Q: The target is a bacterial DUF2442 domain-containing protein.

Target sequence: MNPRVKFVNPTNNYQLMLEFTNGEWGVYDCKHLLNDGAYQAWRDIDYFRQVTVADGTLKWPQQQTINPDTLYLDSHKQ

Starting nanobody, numbered sequentially rather than by an antibody scheme: QVKLEESGGGLVQAGGSLRLSCAASERLSSRSAVAWFRQAPGAEREFVAVISWGNGITYYADSVKGRFTISRDNAKVTVYLQMNNLKREDTAVYFCAVQLRPRNPLDPEKYDYWGQGTQVTVSS

Folding the sequences together gives this model.
């Protein structure tokens, strides 16, 4: 099982700094998802910044989420 | 024990530039990361930027992104912070810090060794 996210810090340019349960930290770039209808609400940057960690991944108030394995595998980790 | 020595601070006019250096006393592993934090009088230490030693992944506080660039020189075991378009709110003591293994880079309590700090003062 891939490590799960345990900390998130959003930026004003649609990046997320993440720390995972194995201690790794990295950056996940969400810009590619802005053209996906499921994530249209993110175009309001103040909304995007409301992300929290939930259930081993990320959740936004309108229930957007990212697959937890995708989140780990696609993050640029140190 | 890793000793960190900051240099490059000083007085600069708003809109100006400075480059800070942080030299480490010994080689760093690929698991290490080096960050800059800053502290203005009466404020808590604030994360500025981090670079991973192994693969050069960087992350910046929103307040400095686009103006500051963190970089490293492996041969000199030195990390730099190029600070452009300086503003009065950038006035602070700047500290470099190293974490020897990956942990939350935004949390100052997750850093193992700290430099003594270098003063940056931005005048109007």
């Amino acid at each position: 099982m891939n490590p799960r996210v345990k900390f998130v810090n959003p930026t004003n340019n649609y990046q997320l700094m993440l720390e995972f349960t194995n201690g790794e930290w990295g950056v996940y770039d969400c810009k590619h998802l802005l053209n996906d209808g499921a994530y249209q609400a993110w175009r309001d940057i103040d909304y995007f910044r409301q992300v929290t960690v939930a259930d081993g991944t990320l959740k936004w108030p309108q229930q957007q989420t990212i697959n937890p394995d995708t989140l780990y595998l696609d993050s640029h980790k140190q | 024990q890793v000793k960190l020595e900051e240099s490059g601070g000083g007085l600069v006019q708003a809109g100006g530039s400075l480059r800070l250096s942080c030299a480490a006393s010994e080689r760093l592993s690929s698991r290490s990361a080096v960050a800059w934090f800053r502290q203005a009088p009466g404020a808590e230490r604030e994360f500025v930027a981090v670079i991973s030693w192994g693969n050069g992944i960087t992350y910046y506080a929103d307040s400095v992104k686009g103006r500051f660039t963190i970089s490293r020189d492996n041969a000199k075991v030195t990390v730099y912070l190029q600070m452009n378009n300086l503003k009065r709110e950038d006035t602070a003591v700047y500290f470099c810090a190293v974490q020897l293994r990956p942990r939350n880079p935004l949390d100052p309590e997750k850093y193992d060794y700290w430099g003594q700090g270098t003063q940056v003062t931005v005048s109007s």

Every gain, loss or tie in binding here, like every structure, is computed rather than measured.

What does Y59→F do in the binder's CDR2?

A: The design is more likely to bind, by the model, and becomes the running best. The ring still rests on the target's T11, M17 and V27, although its hydrogen bonds to target N9 disappear, as does one from binder K65 to target Q15. This largely nonpolar patch may suit a plain ring better than one with a hydroxyl.

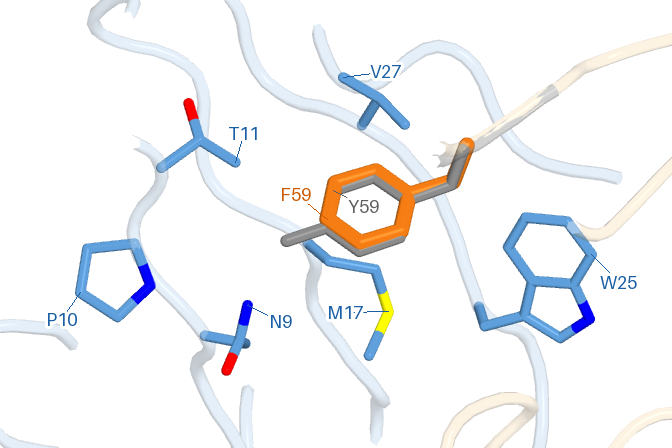
Y59→F beside target N9, T11, M17 and V27, with the old side chain gray, the new one orange and the target blue. In every panel, a dashed line is a polar contact in that particular model; the text goes by what most predictions agree on, which may be fewer bonds.

Q: With F59 kept, what about I57→L in the same loop?

A: Predicted binding improves, so L57 joins the running best. Isoleucine only grazes the target's W25, H76, K77 and Q78, whereas leucine packs against them and reaches V27. Branching farther from the backbone apparently fits this surface better.

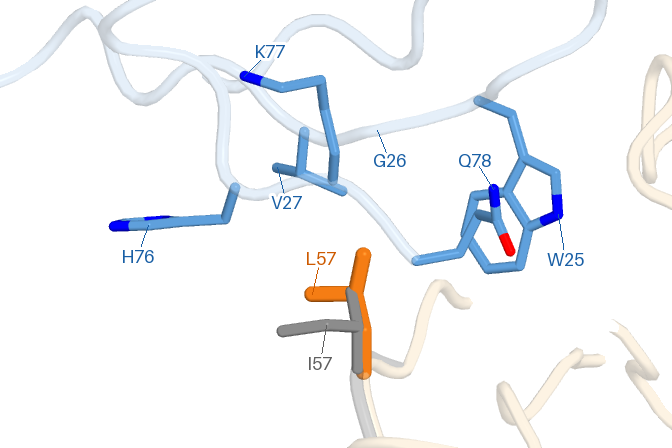
I57→L among target W25, V27, H76, K77 and Q78.

Q: And N104→K, in CDR3?

A: The model finds binding far less likely. The asparagine lies against target F7, and its backbone hydrogen-bonds to target E19. Lysine might seem a natural partner for that glutamate, but no reliable pose emerges, perhaps because a long, charged chain fits poorly beside F7.

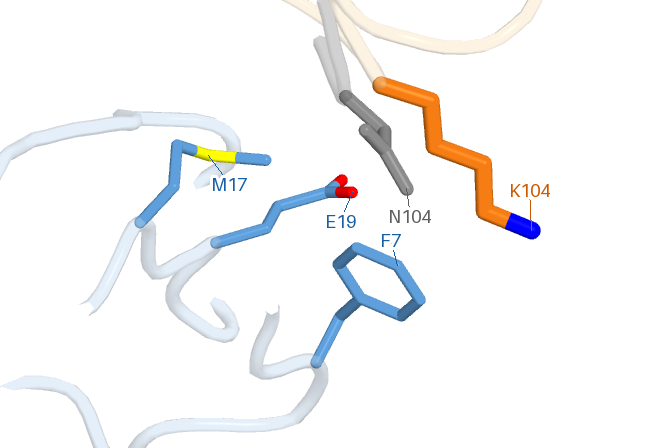
N104→K near target F7, M17 and E19.

Q: How does N55→D + N104→S fare?

A: It is much less likely to bind, by the model, which cannot place it with confidence. In CDR2, the binder's N55 hydrogen-bonds to the backbone of target K77 and touches Q78. Aspartate lacks that amide's hydrogen donor, while serine at 104 offers target F7 less surface. Either mutation could be responsible.

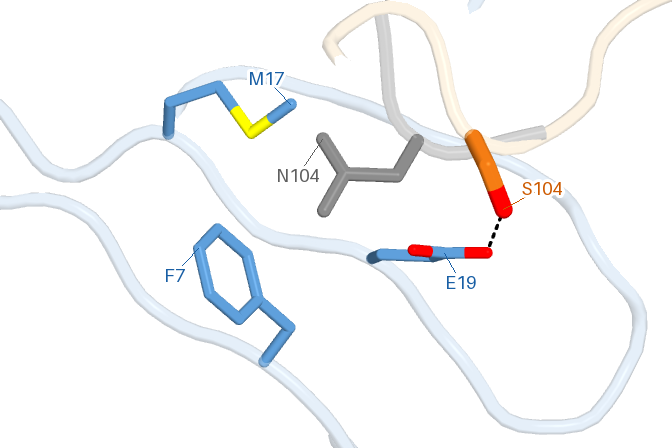
N104→S near target F7, M17 and E19.

Q: What happens with L57→E + F59→I?

A: The predicted chance of binding falls sharply, and the pose is uncertain. Glutamate brings a charge to where leucine meets the target's W25 and V27, and isoleucine replaces the flat ring lying over target M17. Both plausibly spoil nonpolar packing, but their effects cannot be separated.

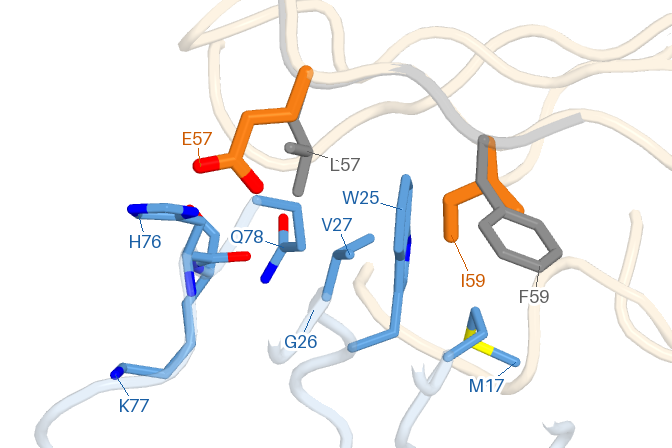
L57→E + F59→I laid onto the earlier design's pose, with target M17, W25, V27 and H76 to Q78.

Q: What about L57→Q + N104→F?

A: By the model, this design is far less likely to bind. Glutamine trades leucine's broad packing for a hydrogen bond to target Q78, while phenylalanine spreads over target F7, M17, L18, E19 and W25. The binder's R103 gains a backbone hydrogen bond to target W25, and its K110 a salt bridge to target E19. However, binder V50, S52 and N55 lose contacts, so the gains around CDR3 may come at CDR2's expense.

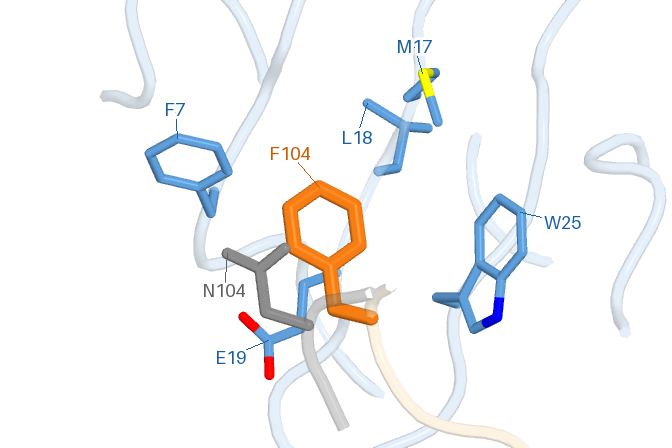
N104→F with target F7, M17, L18, E19 and W25.

Q: And R31→Y in CDR1 + L57→Y?

A: Binding becomes much less likely in the prediction, with no dependable pose. The binder's R31 only brushes target Q78, whereas its L57 is closely fitted between target W25 and the end of that chain. Crowding at 57 is the more obvious suspect, though the pair does not establish it.

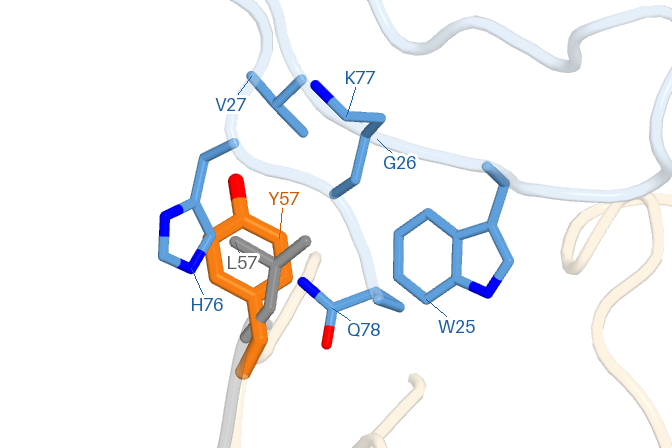
L57→Y among target W25, V27 and H76 to Q78.

Q: What does V50→I do in CDR2?

A: It makes the design far less likely to bind, by the model. Both side chains pack against target W25, so the contacts do not explain the drop. There may simply be no room for an extra carbon.

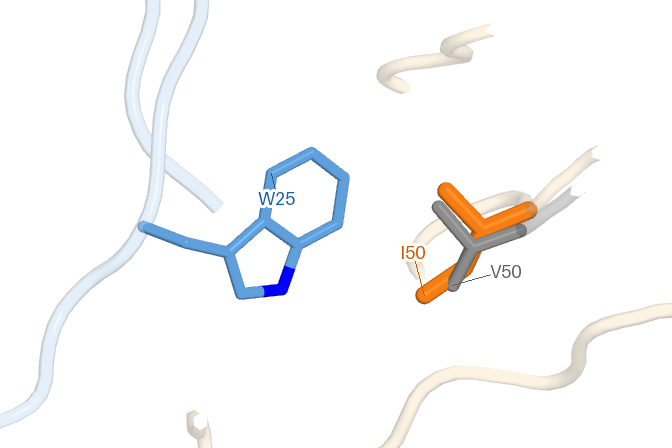
V50→I beside target W25.

Q: How about F59→L?

A: The model rates binding as much less likely. Leucine keeps target M17 but loses T11 and V27, and the binder's L57 slips off target K77. A backbone hydrogen bond from binder R31 to target Q78 appears without making up the loss. Being hydrophobic seems insufficient at 59, where a ring spans the patch.

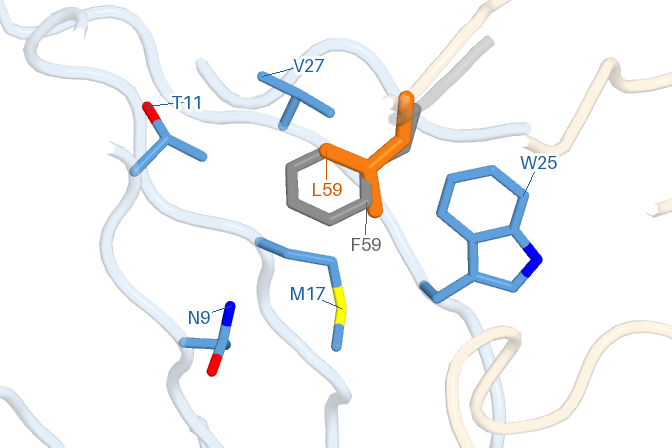
F59→L near target T11, M17 and V27.

Q: And L57→Q by itself?

A: Predicted binding drops steeply, and the model settles on no trustworthy pose. Glutamine is close to leucine in size but polar, which suggests that the target's W25 and V27 need a nonpolar partner. This mutation alone could account for the earlier loss with L57→Q + N104→F.

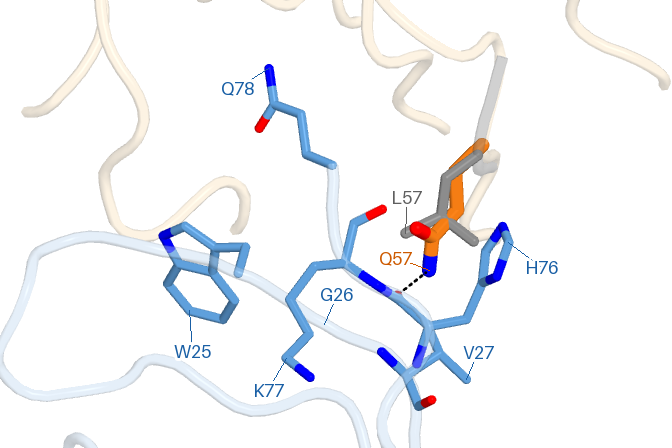
L57→Q among target W25, V27 and H76 to Q78.

Q: What comes of Q99→E in CDR3?

A: This design is far less likely to bind, according to the model. Glutamine hydrogen-bonds to target W25, while glutamate hardly reaches it. Besides the lost bond, a negative charge may be costly in this sheltered spot.

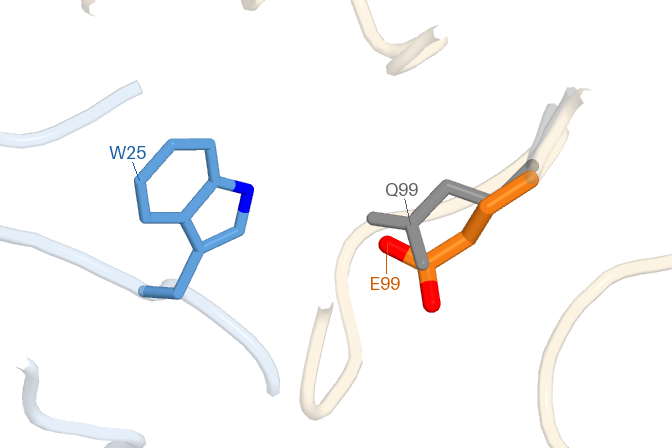
Q99→E beside target W25.

Q: And R103→G, also in CDR3?

A: By the model, it is about as likely to bind as the running best, which keeps R103. The arginine only skims target E19, G23 and W25. With glycine, the backbone hydrogen-bonds to that of target G23, and binder N104 packs against target E19. The arginine side chain seems to contribute little.

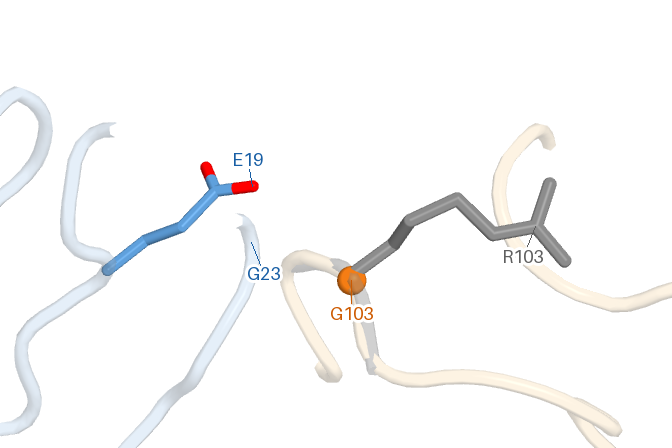
R103→G near target E19 and G23.

Q: What about S52→F in CDR2?

A: The modelled chance of binding is much lower, and no convincing pose forms. The small serine sits against target Q78, where a phenyl ring probably cannot fit without pushing the partners apart.

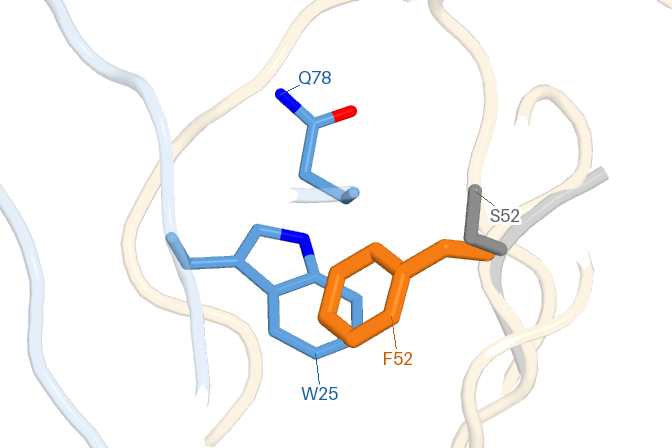
S52→F laid onto the earlier design's pose, with target W25 and Q78.

Q: How does A33→S in CDR1 + N55→A fare?

A: The model makes it more likely to bind, and both mutations enter the running best. Alanine at 33 scarcely touches target W25, but serine packs against it and hydrogen-bonds to it, while the bond from binder Q99 to W25 disappears. Alanine at 55 gives up the hydrogen bond to target K77 and most contact with Q78, and binder L57 gains target G26. Serine may be a better-placed partner for the tryptophan, but neither mutation appears alone, so the credit belongs to the pair.

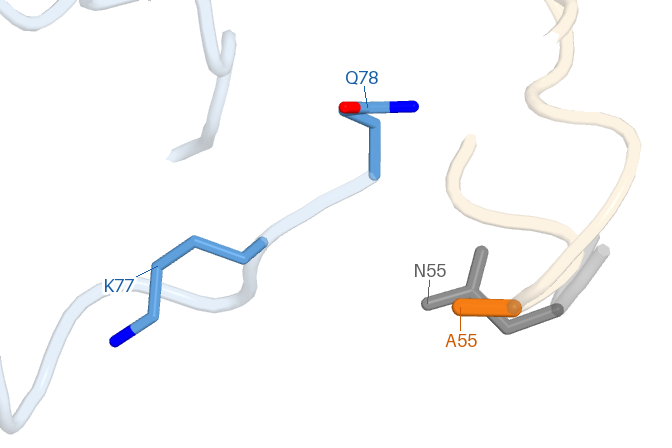
N55→A near target K77 and Q78.

Q: From there, what does S30→T in CDR1 + R103→D do?

A: It is less likely to bind, by the model. The binder's S30 barely meets target Q78, and threonine makes no lasting contact. Aspartate keeps the backbone hydrogen bond that R103 now makes with target G23, but puts a negative charge near target E19. Since glycine is tolerated here, repulsion is a likelier cause than losing arginine, though T30 may contribute.

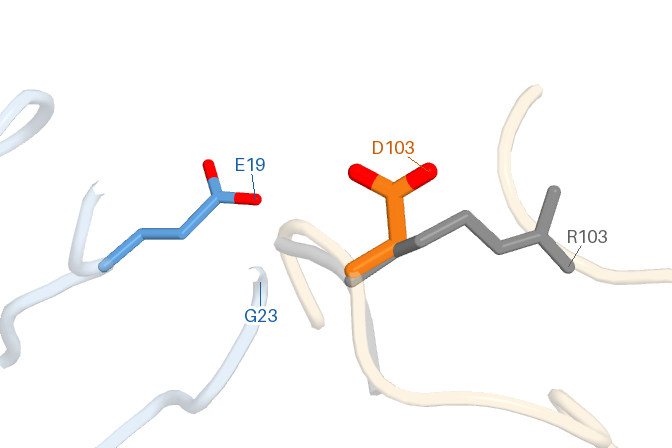
R103→D near target E19 and G23.

Q: And L106→W in CDR3?

A: Binding is predicted to be far less likely, and the pose becomes unreliable. Leucine nestles among the target's F7, N9 and M17, a space that is probably too tight for tryptophan's double ring.

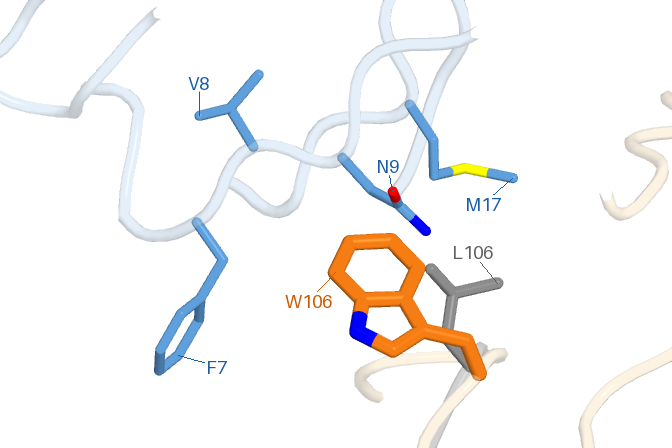
L106→W among target F7, V8, N9 and M17.

Q: What about P105→A + L106→Y?

A: The design is much less likely to bind, by the model, and has no well-defined pose. The binder's P105 lies on target M17 and W25, so alanine would shrink that contact and loosen CDR3. Tyrosine may crowd target F7 and N9, as tryptophan might. Neither effect is isolated.

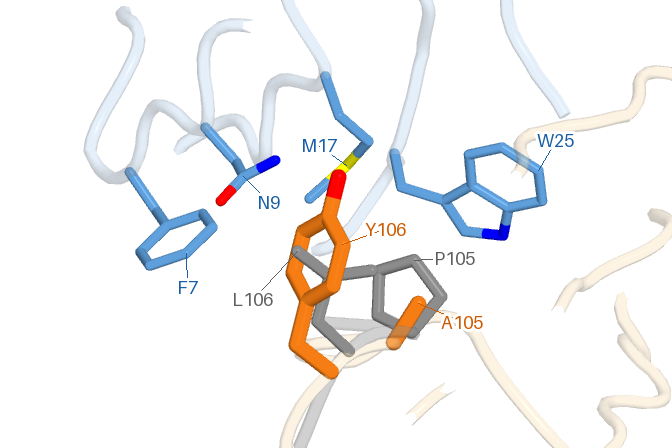
P105→A + L106→Y laid onto the earlier design's pose, with target F7, N9, M17 and W25.

Q: And L57→Y + L106→P?

A: The model puts its chance of binding far below that of the running best and cannot dock it reliably. Both well-packed leucines are gone. Tyrosine may be too bulky between target W25 and Q78, while proline would reach less far toward target F7 and could distort CDR3.

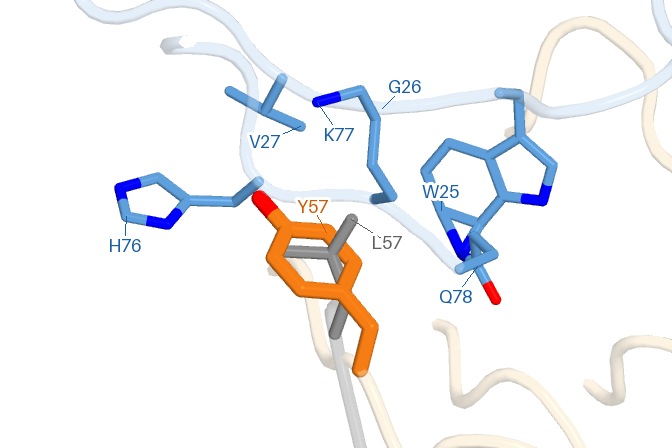
L57→Y among target W25, G26, V27 and H76 to Q78.

Q: Which design is best overall?

A: The one carrying A33→S + N55→A + I57→L + Y59→F. It is far more likely to bind than the starting nanobody, by the model, and its interface is predicted with confidence.

Final sequence: QVKLEESGGGLVQAGGSLRLSCAASERLSSRSSVAWFRQAPGAEREFVAVISWGAGLTFYADSVKGRFTISRDNAKVTVYLQMNNLKREDTAVYFCAVQLRPRNPLDPEKYDYWGQGTQVTVSS

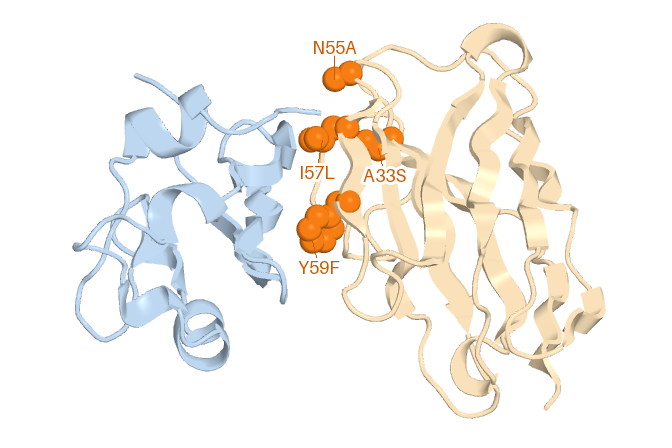
The final complex, with the target pale blue, the binder pale orange and side chains that differ from the start as orange spheres.

Q: What does this target want from a binder?

A: The predictions favor closely fitted, mostly nonpolar side chains over the target's strands at F7, M17, W25 and V27. In the binder's CDR2, that means phenylalanine at 59, leucine at 57, valine at 50 and a small residue at 52. In CDR3, they favor keeping N104, P105 and L106 against target F7, M17 and W25, and the neutral Q99 over glutamate.

Polar contacts complete the fit. Binder S33, favored together with A55, hydrogen-bonds to target W25, and the backbones of binder 103 and 104 bond to target G23 and E19. The framework's D62, never varied, hydrogen-bonds to target N12 and forms a salt bridge with R49.

The predictions argue against extra bulk at binder positions 50, 52 and 106, a polar side chain at 57, losing the ring at 59, lysine at 104 and probably a negative charge near target E19. They reward shape and snug packing more consistently than added hydrogen bonds.